Designing an antibody Fv against an RNHCP domain-containing protein

The target, from Syntrophomonadaceae, has this sequence: MLKPEGVKLSIQCPACKRSSEEYSWTMKTAAMFSIGEDTCPGVLQVMLATLDGEGEYFDGYRMVCPRCHNGVNFDEIQLPAEEEIRAYAEAAGEEYRNLWL

The starting heavy and light variable domains are: VH: EVQLQESGPSLVKPSQTLSLTCSVTGDSITSDRWSWIRKFPGNKLEYMGYISYSGSTNYHPSLKSRISITRDTSKNQYYLQLNSVTTEDTATYYCARGDLDYWGQGTSVTVSS VL: DIVLTQSPATLSVTPGDSVSLSCRASQSVKMLLHWYQQKSHESPRLLIKYASSSESGIPSRFSGSGSGTDFTLSINSVETEDFGMYFCQQDLQQLHTFGGGTKLEIK

Co-folded model of the target and the binder:
Amino acid sequence: MLKPEGVKLSIQCPACKRSSEEYSWTMKTAAMFSIGEDTCPGVLQVMLATLDGEGEYFDGYRMVCPRCHNGVNFDEIQLPAEEEIRAYAEAAGEEYRNLWL
Amino acid sequence: EVQLQESGPSLVKPSQTLSLTCSVTGDSITSDRWSWIRKFPGNKLEYMGYISYSGSTNYHPSLKSRISITRDTSKNQYYLQLNSVTTEDTATYYCARGDLDYWGQGTSVTVSS
Amino acid sequence: DIVLTQSPATLSVTPGDSVSLSCRASQSVKMLLHWYQQKSHESPRLLIKYASSSESGIPSRFSGSGSGTDFTLSINSVETEDFGMYFCQQDLQQLHTFGGGTKLEIK
Repeated sequence: MLKPEGVKLSIQCPACKRSSEEYSWTMKTAAMFSIGEDTCPGVLQVMLATLDGEGEYFDGYRMVCPRCHNGVNFDEIQLPAEEEIRAYAEAAGEEYRNLWL
Repeated sequence: EVQLQESGPSLVKPSQTLSLTCSVTGDSITSDRWSWIRKFPGNKLEYMGYISYSGSTNYHPSLKSRISITRDTSKNQYYLQLNSVTTEDTATYYCARGDLDYWGQGTSVTVSS
Repeated sequence: DIVLTQSPATLSVTPGDSVSLSCRASQSVKMLLHWYQQKSHESPRLLIKYASSSESGIPSRFSGSGSGTDFTLSINSVETEDFGMYFCQQDLQQLHTFGGGTKLEIK
């Protein structure tokens, strides 16, 4: 199962101010930035790496808002609370946490 | 509850300008994107363009010379103007929010002399 | 422009049948493919986002699958309320395009 079930994690777009599910952000972002054989990590993976002090692997990560389509640097978003992110990650499962599209 | 409602004339003569209004309740047009879509006889849908939260617009290339999408944030309304219409512009016109999750009921427009 | 070709154009079925509707894209749209239902004299209704994610309130008999260029909407055990038009839509480009639609009608 690709989409996490039973939990949601919302991210507000700093440009249009609309919140969308992490899943929608990941789907739109990966589609826009995965080119040829190059793949793109899911947004959840970048958030977890940041929380774990390993954010440098994803320095310069750009996202695309699923509603307004505006490009957004990862460092521009207000992260959800760490406990929310970790609960969502546990519910999503290991395959989703490590998703590259 | 988000609701969108189209209004405007149902009959327009060739070479005239079609003007439609979308009235939005339950949400603010200063967030998200706001689109116009039309359905031709024969059930073909065409995405005409949008106005974004910032007021920026983007239009289908085939319409770019004739179309204008504007808004009035104080009335929470956005508008379609389509210039120099022909009978090929006869369609049902819809307004819709962002990811096209909420649509208006549609308004039927006939272009005829 | 990305062209979406839906087939068949018309699908005549009896309630209780299970059916599949096809949408093919002229180039990869990844997972950014959405499905809509439009009944007579109604506005389109979003059913499925991102190829397979059902919207809230959509009956479980509707499911979507596929990626890249080939997508399928499946209806398990069609009900009388399901007859109408079905459209796919790509969301890869900011200026979206729609498929030509499949009419689901009673046999």

The site spans a helical face (Tyr23 to Met32), strands bearing Lys17, Arg18, His69 and Asn70, and loops bearing Lys3, Ala15, Cys16, Arg67 and Cys68. The heavy chain meets the target's arginines and cysteines, while the light chain covers the helical face and reaches Lys3 and His69. Numbering runs sequentially along each chain. Antibody residues are marked heavy or light, and all others belong to the target.

All structures and binding effects here are model predictions, not experimental findings. Each step modifies the best design so far, called the reference.

Step 1. Light K30L with light S53T is predicted to impair binding. Light Lys30 hydrogen-bonds to the backbone of Ala31 and Ser34, and light Ser53 to Lys3. Leucine's side chain cannot form such bonds, which may matter, but the variant has no reliable pose in which to check. Both substitutions are dropped.

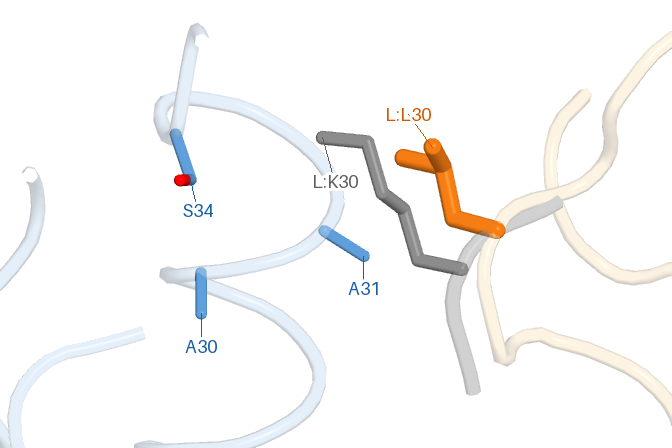
Light K30L near target Ala30, Ala31 and Ser34, with the old side chain gray, the new one orange and target residues blue. Each close-up shows one of several predicted models, with close polar atoms joined by dashes; the description keeps to bonds found in a majority of the models.

Step 2. Heavy S31V with light Q93T is strongly favored by the calculation. Heavy Ser31 only grazes Cys16 and Arg18, whereas valine packs against Lys17 and Arg18, whose long aliphatic stems suit a nonpolar neighbor. Light position 93 remains marginal to His69. The valine is the likelier contributor, though it is not tested alone. The pair becomes the reference.

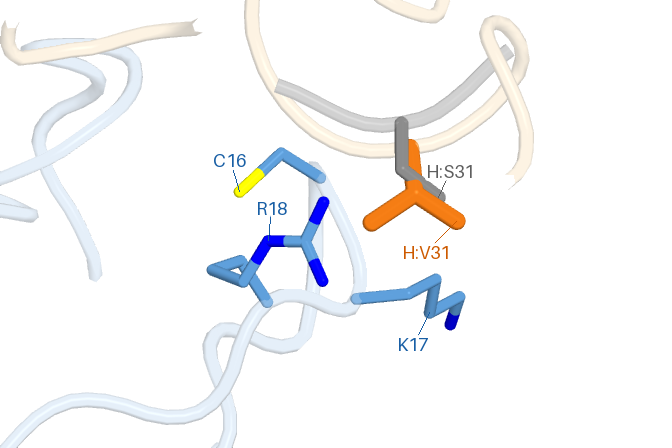
Heavy S31V beside target Cys16, Lys17 and Arg18.

Step 3. The calculation disfavors light S52I with light S53G. In CDR-L2, the isoleucine merely brushes Met1, Leu2 and Tyr23, while glycine lacks the hydroxyl of light Ser53 and loses the hydrogen bond to Lys3. Glancing contacts seem a poor exchange for that bond, and the reference stands.

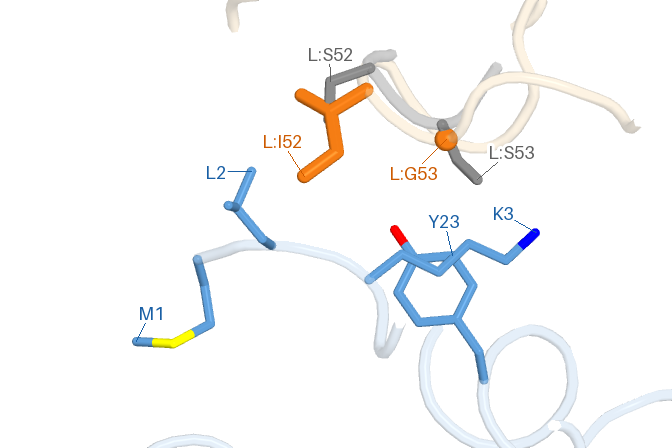
Light S53G and S52I near target Met1, Leu2, Lys3 and Tyr23.

Step 4. Heavy N58G with light Q94I is predicted to improve binding. Light position 94 packs on His69 before and after, and isoleucine may offer the ring a better nonpolar surface. Heavy position 58 has no lasting target contact either way, and heavy Arg33 stops packing on Cys68 and His69. The contacts do not clearly explain the gain. Both substitutions enter the reference.

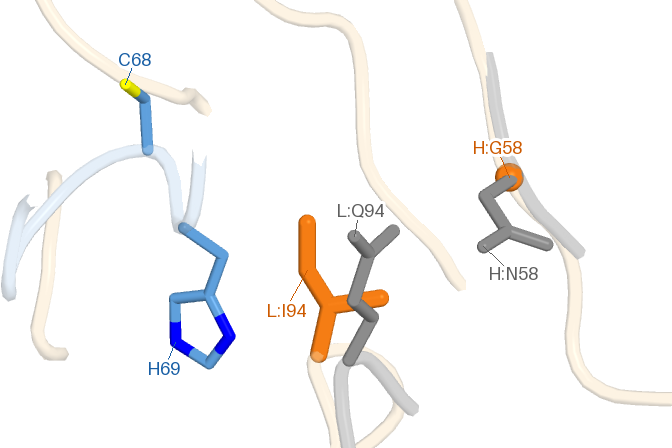
Light Q94I and heavy N58G, shown with target Cys68 and His69.

Step 5. Light K30H with light L32V leaves predicted binding essentially unchanged. The histidine keeps the packing and backbone hydrogen bond at Ala31 but loses Ser34. Valine, shorter than leucine, gives up packing on Lys28 and Ala31. Light Leu92 gains contacts with both, and the light Ile94 backbone bonds to His69, while light Asp91 loses its Lys28 salt bridge. These shifts may cancel. The reference is retained.

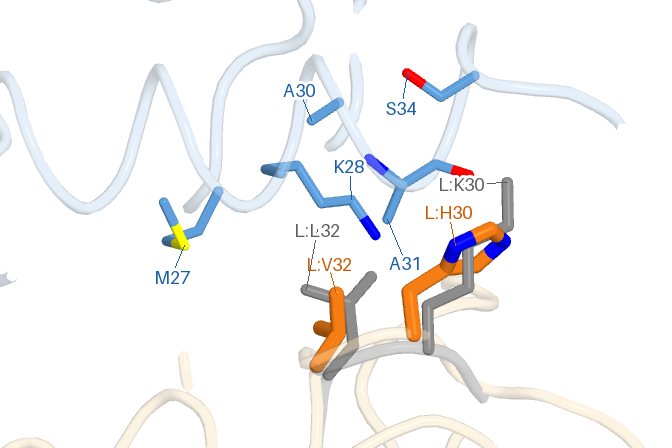
Light K30H and L32V against target Met27, Lys28, Ala30, Ala31 and Ser34.

Step 6. Heavy S54D with light K30H is favored by the calculation. The histidine packs on Ala31 without lysine's hydrogen bonds. Light Leu32 adds packing on Met27, light Ser52 packs on Met1, and the light Leu92 backbone bonds to Lys28, although light Asp91 loses its salt bridge. Heavy position 54 still makes no persistent contact, but aspartate could complement the basic site from a distance. Credit cannot be divided, and both are carried forward as the reference.

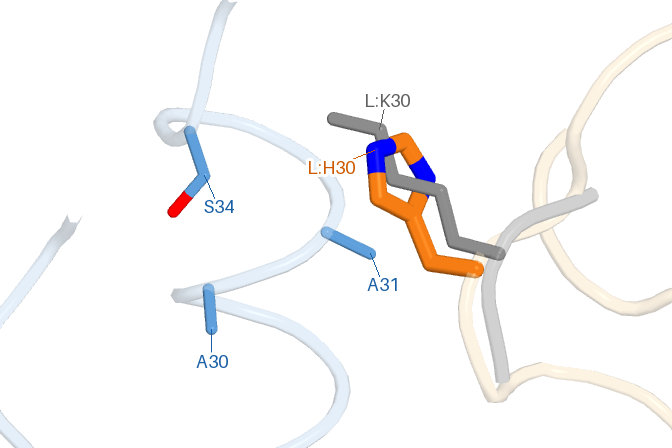
Light K30H beside target Ala30, Ala31 and Ser34.

Step 7. Predicted binding is impaired by heavy T30A with heavy D101Y. Heavy Asp101 forms a salt bridge with Arg67, whereas the neutral tyrosine finds no stable partner. The alanine loses a faint contact with Cys16, and light Ser52 no longer packs on Met1. The missing charge pair is the most plausible cause. Neither substitution is kept.

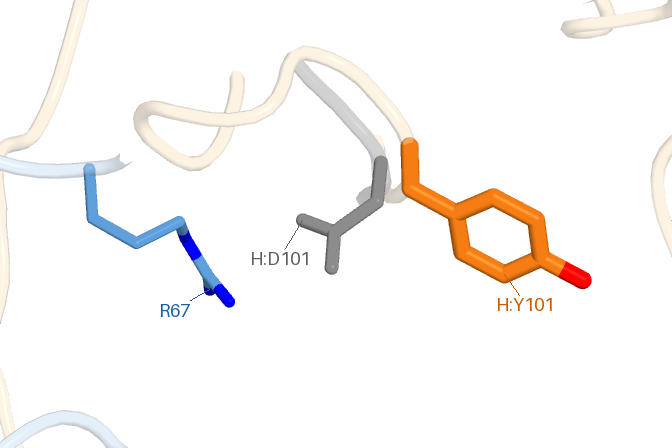
Heavy D101Y near target Arg67.

Step 8. Heavy D32Y with light I94L is strongly disfavored by the calculation. In the reference, heavy Asp32 packs against and forms salt bridges with both Arg18 and Arg67, while its backbone bonds to that of Cys16. Tyrosine removes the charge and adds bulk, probably a greater disturbance than leucine beside His69. No dependable pose emerges, and the pair is discarded.

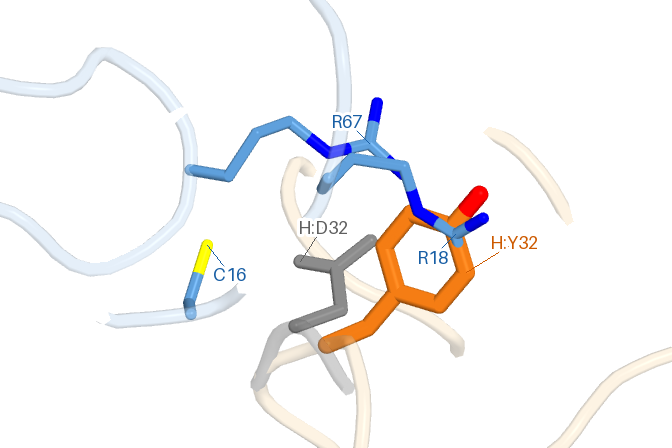
Heavy D32Y laid onto the reference pose, with target Cys16, Arg18 and Arg67.

Step 9. Heavy V31F with light L32V is predicted to impair binding. Phenylalanine packs on Lys17 but loses Arg18, suggesting that a large ring fits less well than valine. Light Val32 only skims Met27, Lys28 and Ala31, all of which leucine packs against. Light Leu92 picks up Ala31, but heavy Asp99 stops packing on Arg67. The reference stays.

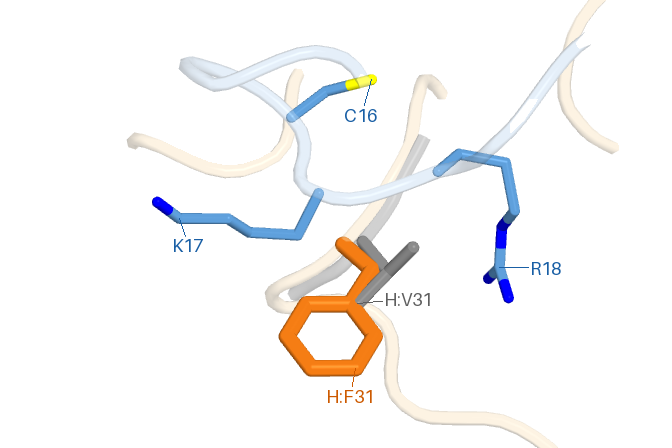
Heavy V31F beside target Cys16, Lys17 and Arg18.

Step 10. Heavy D27E with light L92T is disfavored by the calculation. The longer acid preserves the salt bridge to Arg18. The threonine sits loosely by Lys28 and Met32, without the backbone hydrogen bond that light Leu92 makes to Lys28. Light Asp91 regains its salt bridge, evidently not enough to compensate, and light Ser52 loses its packing on Met1. Both substitutions are set aside.

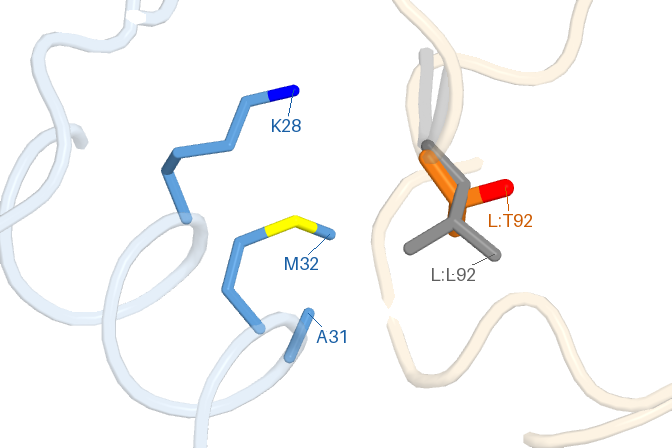
Light L92T near target Lys28, Ala31 and Met32.

Step 11. Heavy R97K with light L32I is predicted to impair binding severely. Heavy Arg97 lies near the like charges of Arg18 and Arg67, and lysine remains near Arg18. The isoleucine holds Met27 and Ala31 but loses Lys28. Light Met31 also loses its packing on Met27, though light Leu92 gains Ala31. Poorer fit on the helical face may contribute, but hardly explains so large a drop. The reference is unchanged.

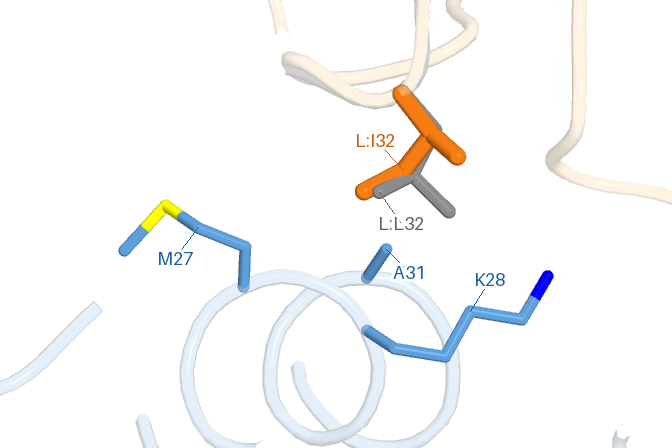
Light L32I against target Met27, Lys28 and Ala31.

Step 12. The calculation strongly disfavors heavy D32V with light D91W. Valine cannot make the salt bridges of heavy Asp32, and bulky tryptophan replaces light Asp91, which hydrogen-bonds to His69 and, through its backbone, to Lys28. With no credible pose, either lost acid could be responsible. Both aspartates stay.

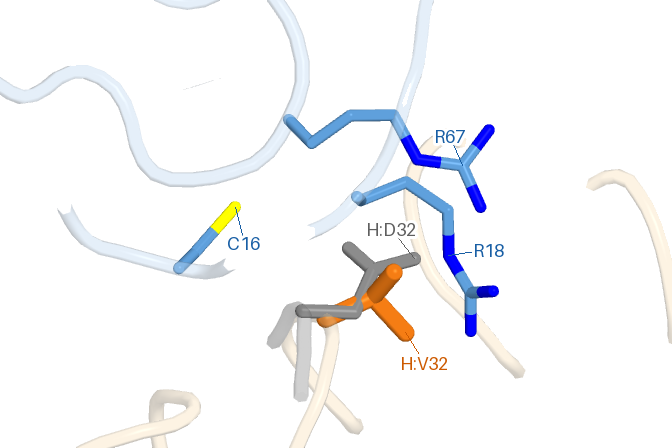
Heavy D32V laid onto the reference pose, with target Cys16, Arg18 and Arg67.

Step 13. Heavy D32E with light D91Q is also predicted to impair binding greatly. Glutamate keeps the charge facing Arg18 and Arg67, and glutamine could still hydrogen-bond to His69, yet the complex cannot be placed reliably. Both side chains are longer, so reach may matter, as may the charge lost at light position 91. The pair is rejected.

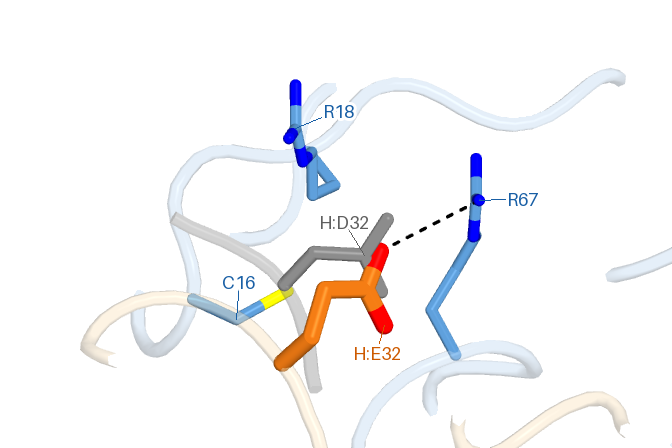
Heavy D32E near target Cys16, Arg18 and Arg67.

Step 14. Heavy Y53I with light I94Q is strongly disfavored by the calculation, and its pose is uncertain. Heavy Tyr53 packs on Ala15, Cys16 and Cys68 and hydrogen-bonds to Asn70. Isoleucine has neither its flat ring nor its hydroxyl. Since light Gln94 packs on His69 in earlier designs, suspicion falls mainly on losing the tyrosine. The reference holds.

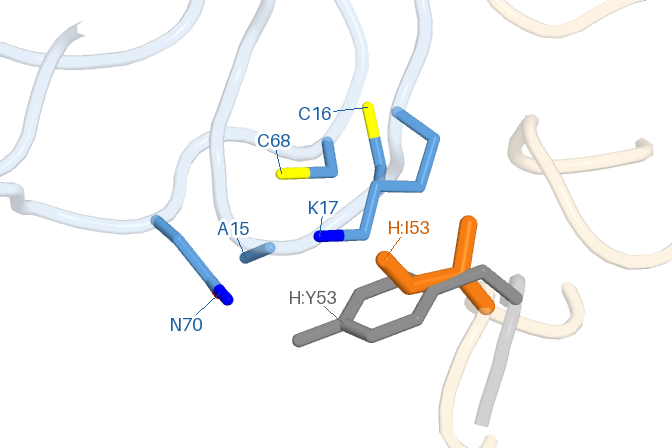
Heavy Y53I laid onto the reference pose, with target Ala15, Cys16, Lys17, Cys68 and Asn70.

Step 15. Heavy R97Y with light I94Y is predicted to impair binding. Heavy Tyr97 removes a like charge but scarcely reaches Arg18 or Arg67, and light Tyr94 still packs on His69. Heavy Arg33 shifts from Arg67 to Cys68, and light Asp91 recovers its salt bridge. Packing is lost between heavy Asp99 and Arg67, and between light Ser52 and Met1. Heavy Arg97 may help organize the neighboring acids, and the reference is kept.

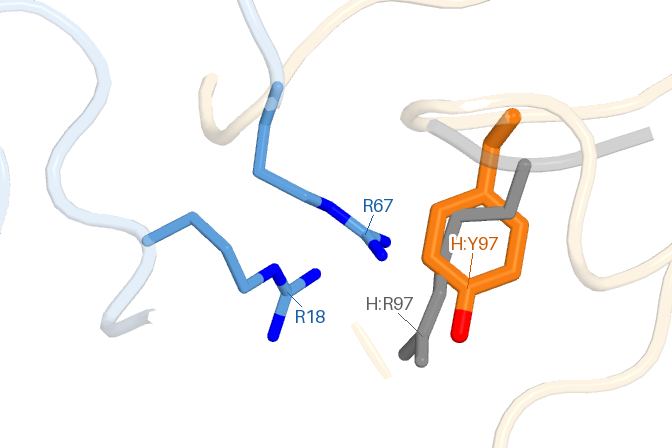
Heavy R97Y near target Arg18 and Arg67.

Step 16. Heavy V31S with heavy R33Y is heavily disfavored by the calculation. Serine hydrogen-bonds to Arg18 but gives up valine's packing. Tyrosine packs on Cys68 in place of arginine's hydrogen bond to the Arg67 backbone. Between them, heavy Asp32 loses its Cys16 backbone bond and its packing on both arginines, suggesting that its neighbors help seat it. Neither substitution is adopted.

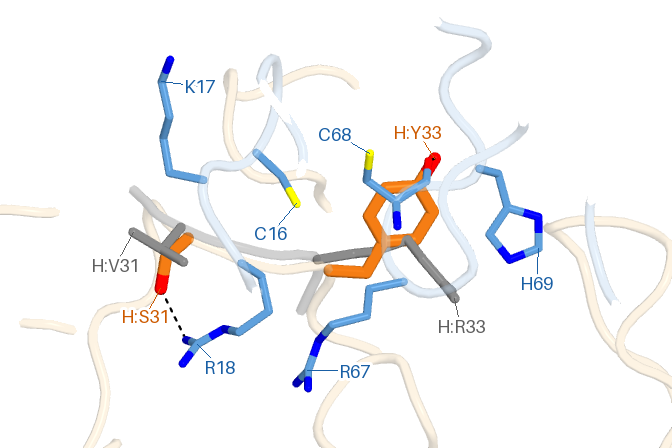
Heavy V31S and R33Y with target Cys16, Lys17, Arg18, Arg67, Cys68 and His69.

The best design is the reference from step 6, carrying heavy S31V, S54D and N58G and light K30H, Q93T and Q94I. It has a confidently modelled interface and is predicted to bind far better than the starting antibody.

Its sequences are: VH: EVQLQESGPSLVKPSQTLSLTCSVTGDSITVDRWSWIRKFPGNKLEYMGYISYDGSTGYHPSLKSRISITRDTSKNQYYLQLNSVTTEDTATYYCARGDLDYWGQGTSVTVSS VL: DIVLTQSPATLSVTPGDSVSLSCRASQSVHMLLHWYQQKSHESPRLLIKYASSSESGIPSRFSGSGSGTDFTLSINSVETEDFGMYFCQQDLTILHTFGGGTKLEIK

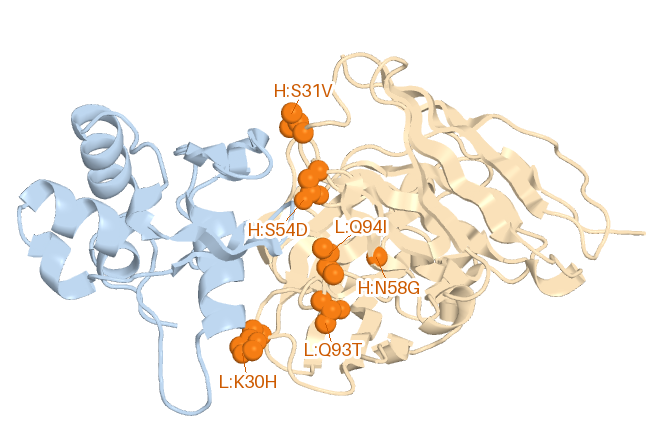
The final complex, with the target pale blue, the antibody pale orange and side chains that differ from the start as orange spheres.

The predictions favor acids around target Arg18 and Arg67: heavy Asp32 bridging both, heavy Asp27 at Arg18, and heavy Asp99 and Asp101 at Arg67. They also favor a compact nonpolar residue at heavy 31, arginines at heavy 33 and 97, and tyrosine at heavy 53 over the cysteines. On the helical face, the preferred light chain packs with His30, Met31, Leu32 and Tyr50. Light Ser53 bonds to Lys3, the light Asp91 and Leu92 backbones to Lys28, and light Asp91 and Ile94 meet His69.

Because substitutions come in pairs, individual preferences remain inferences. The calculations argue against replacing heavy Asp32 or light Asp91, even conservatively, against removing heavy Tyr53 or Asp101, and against a large ring at heavy 31 or a beta-branched residue at light 32.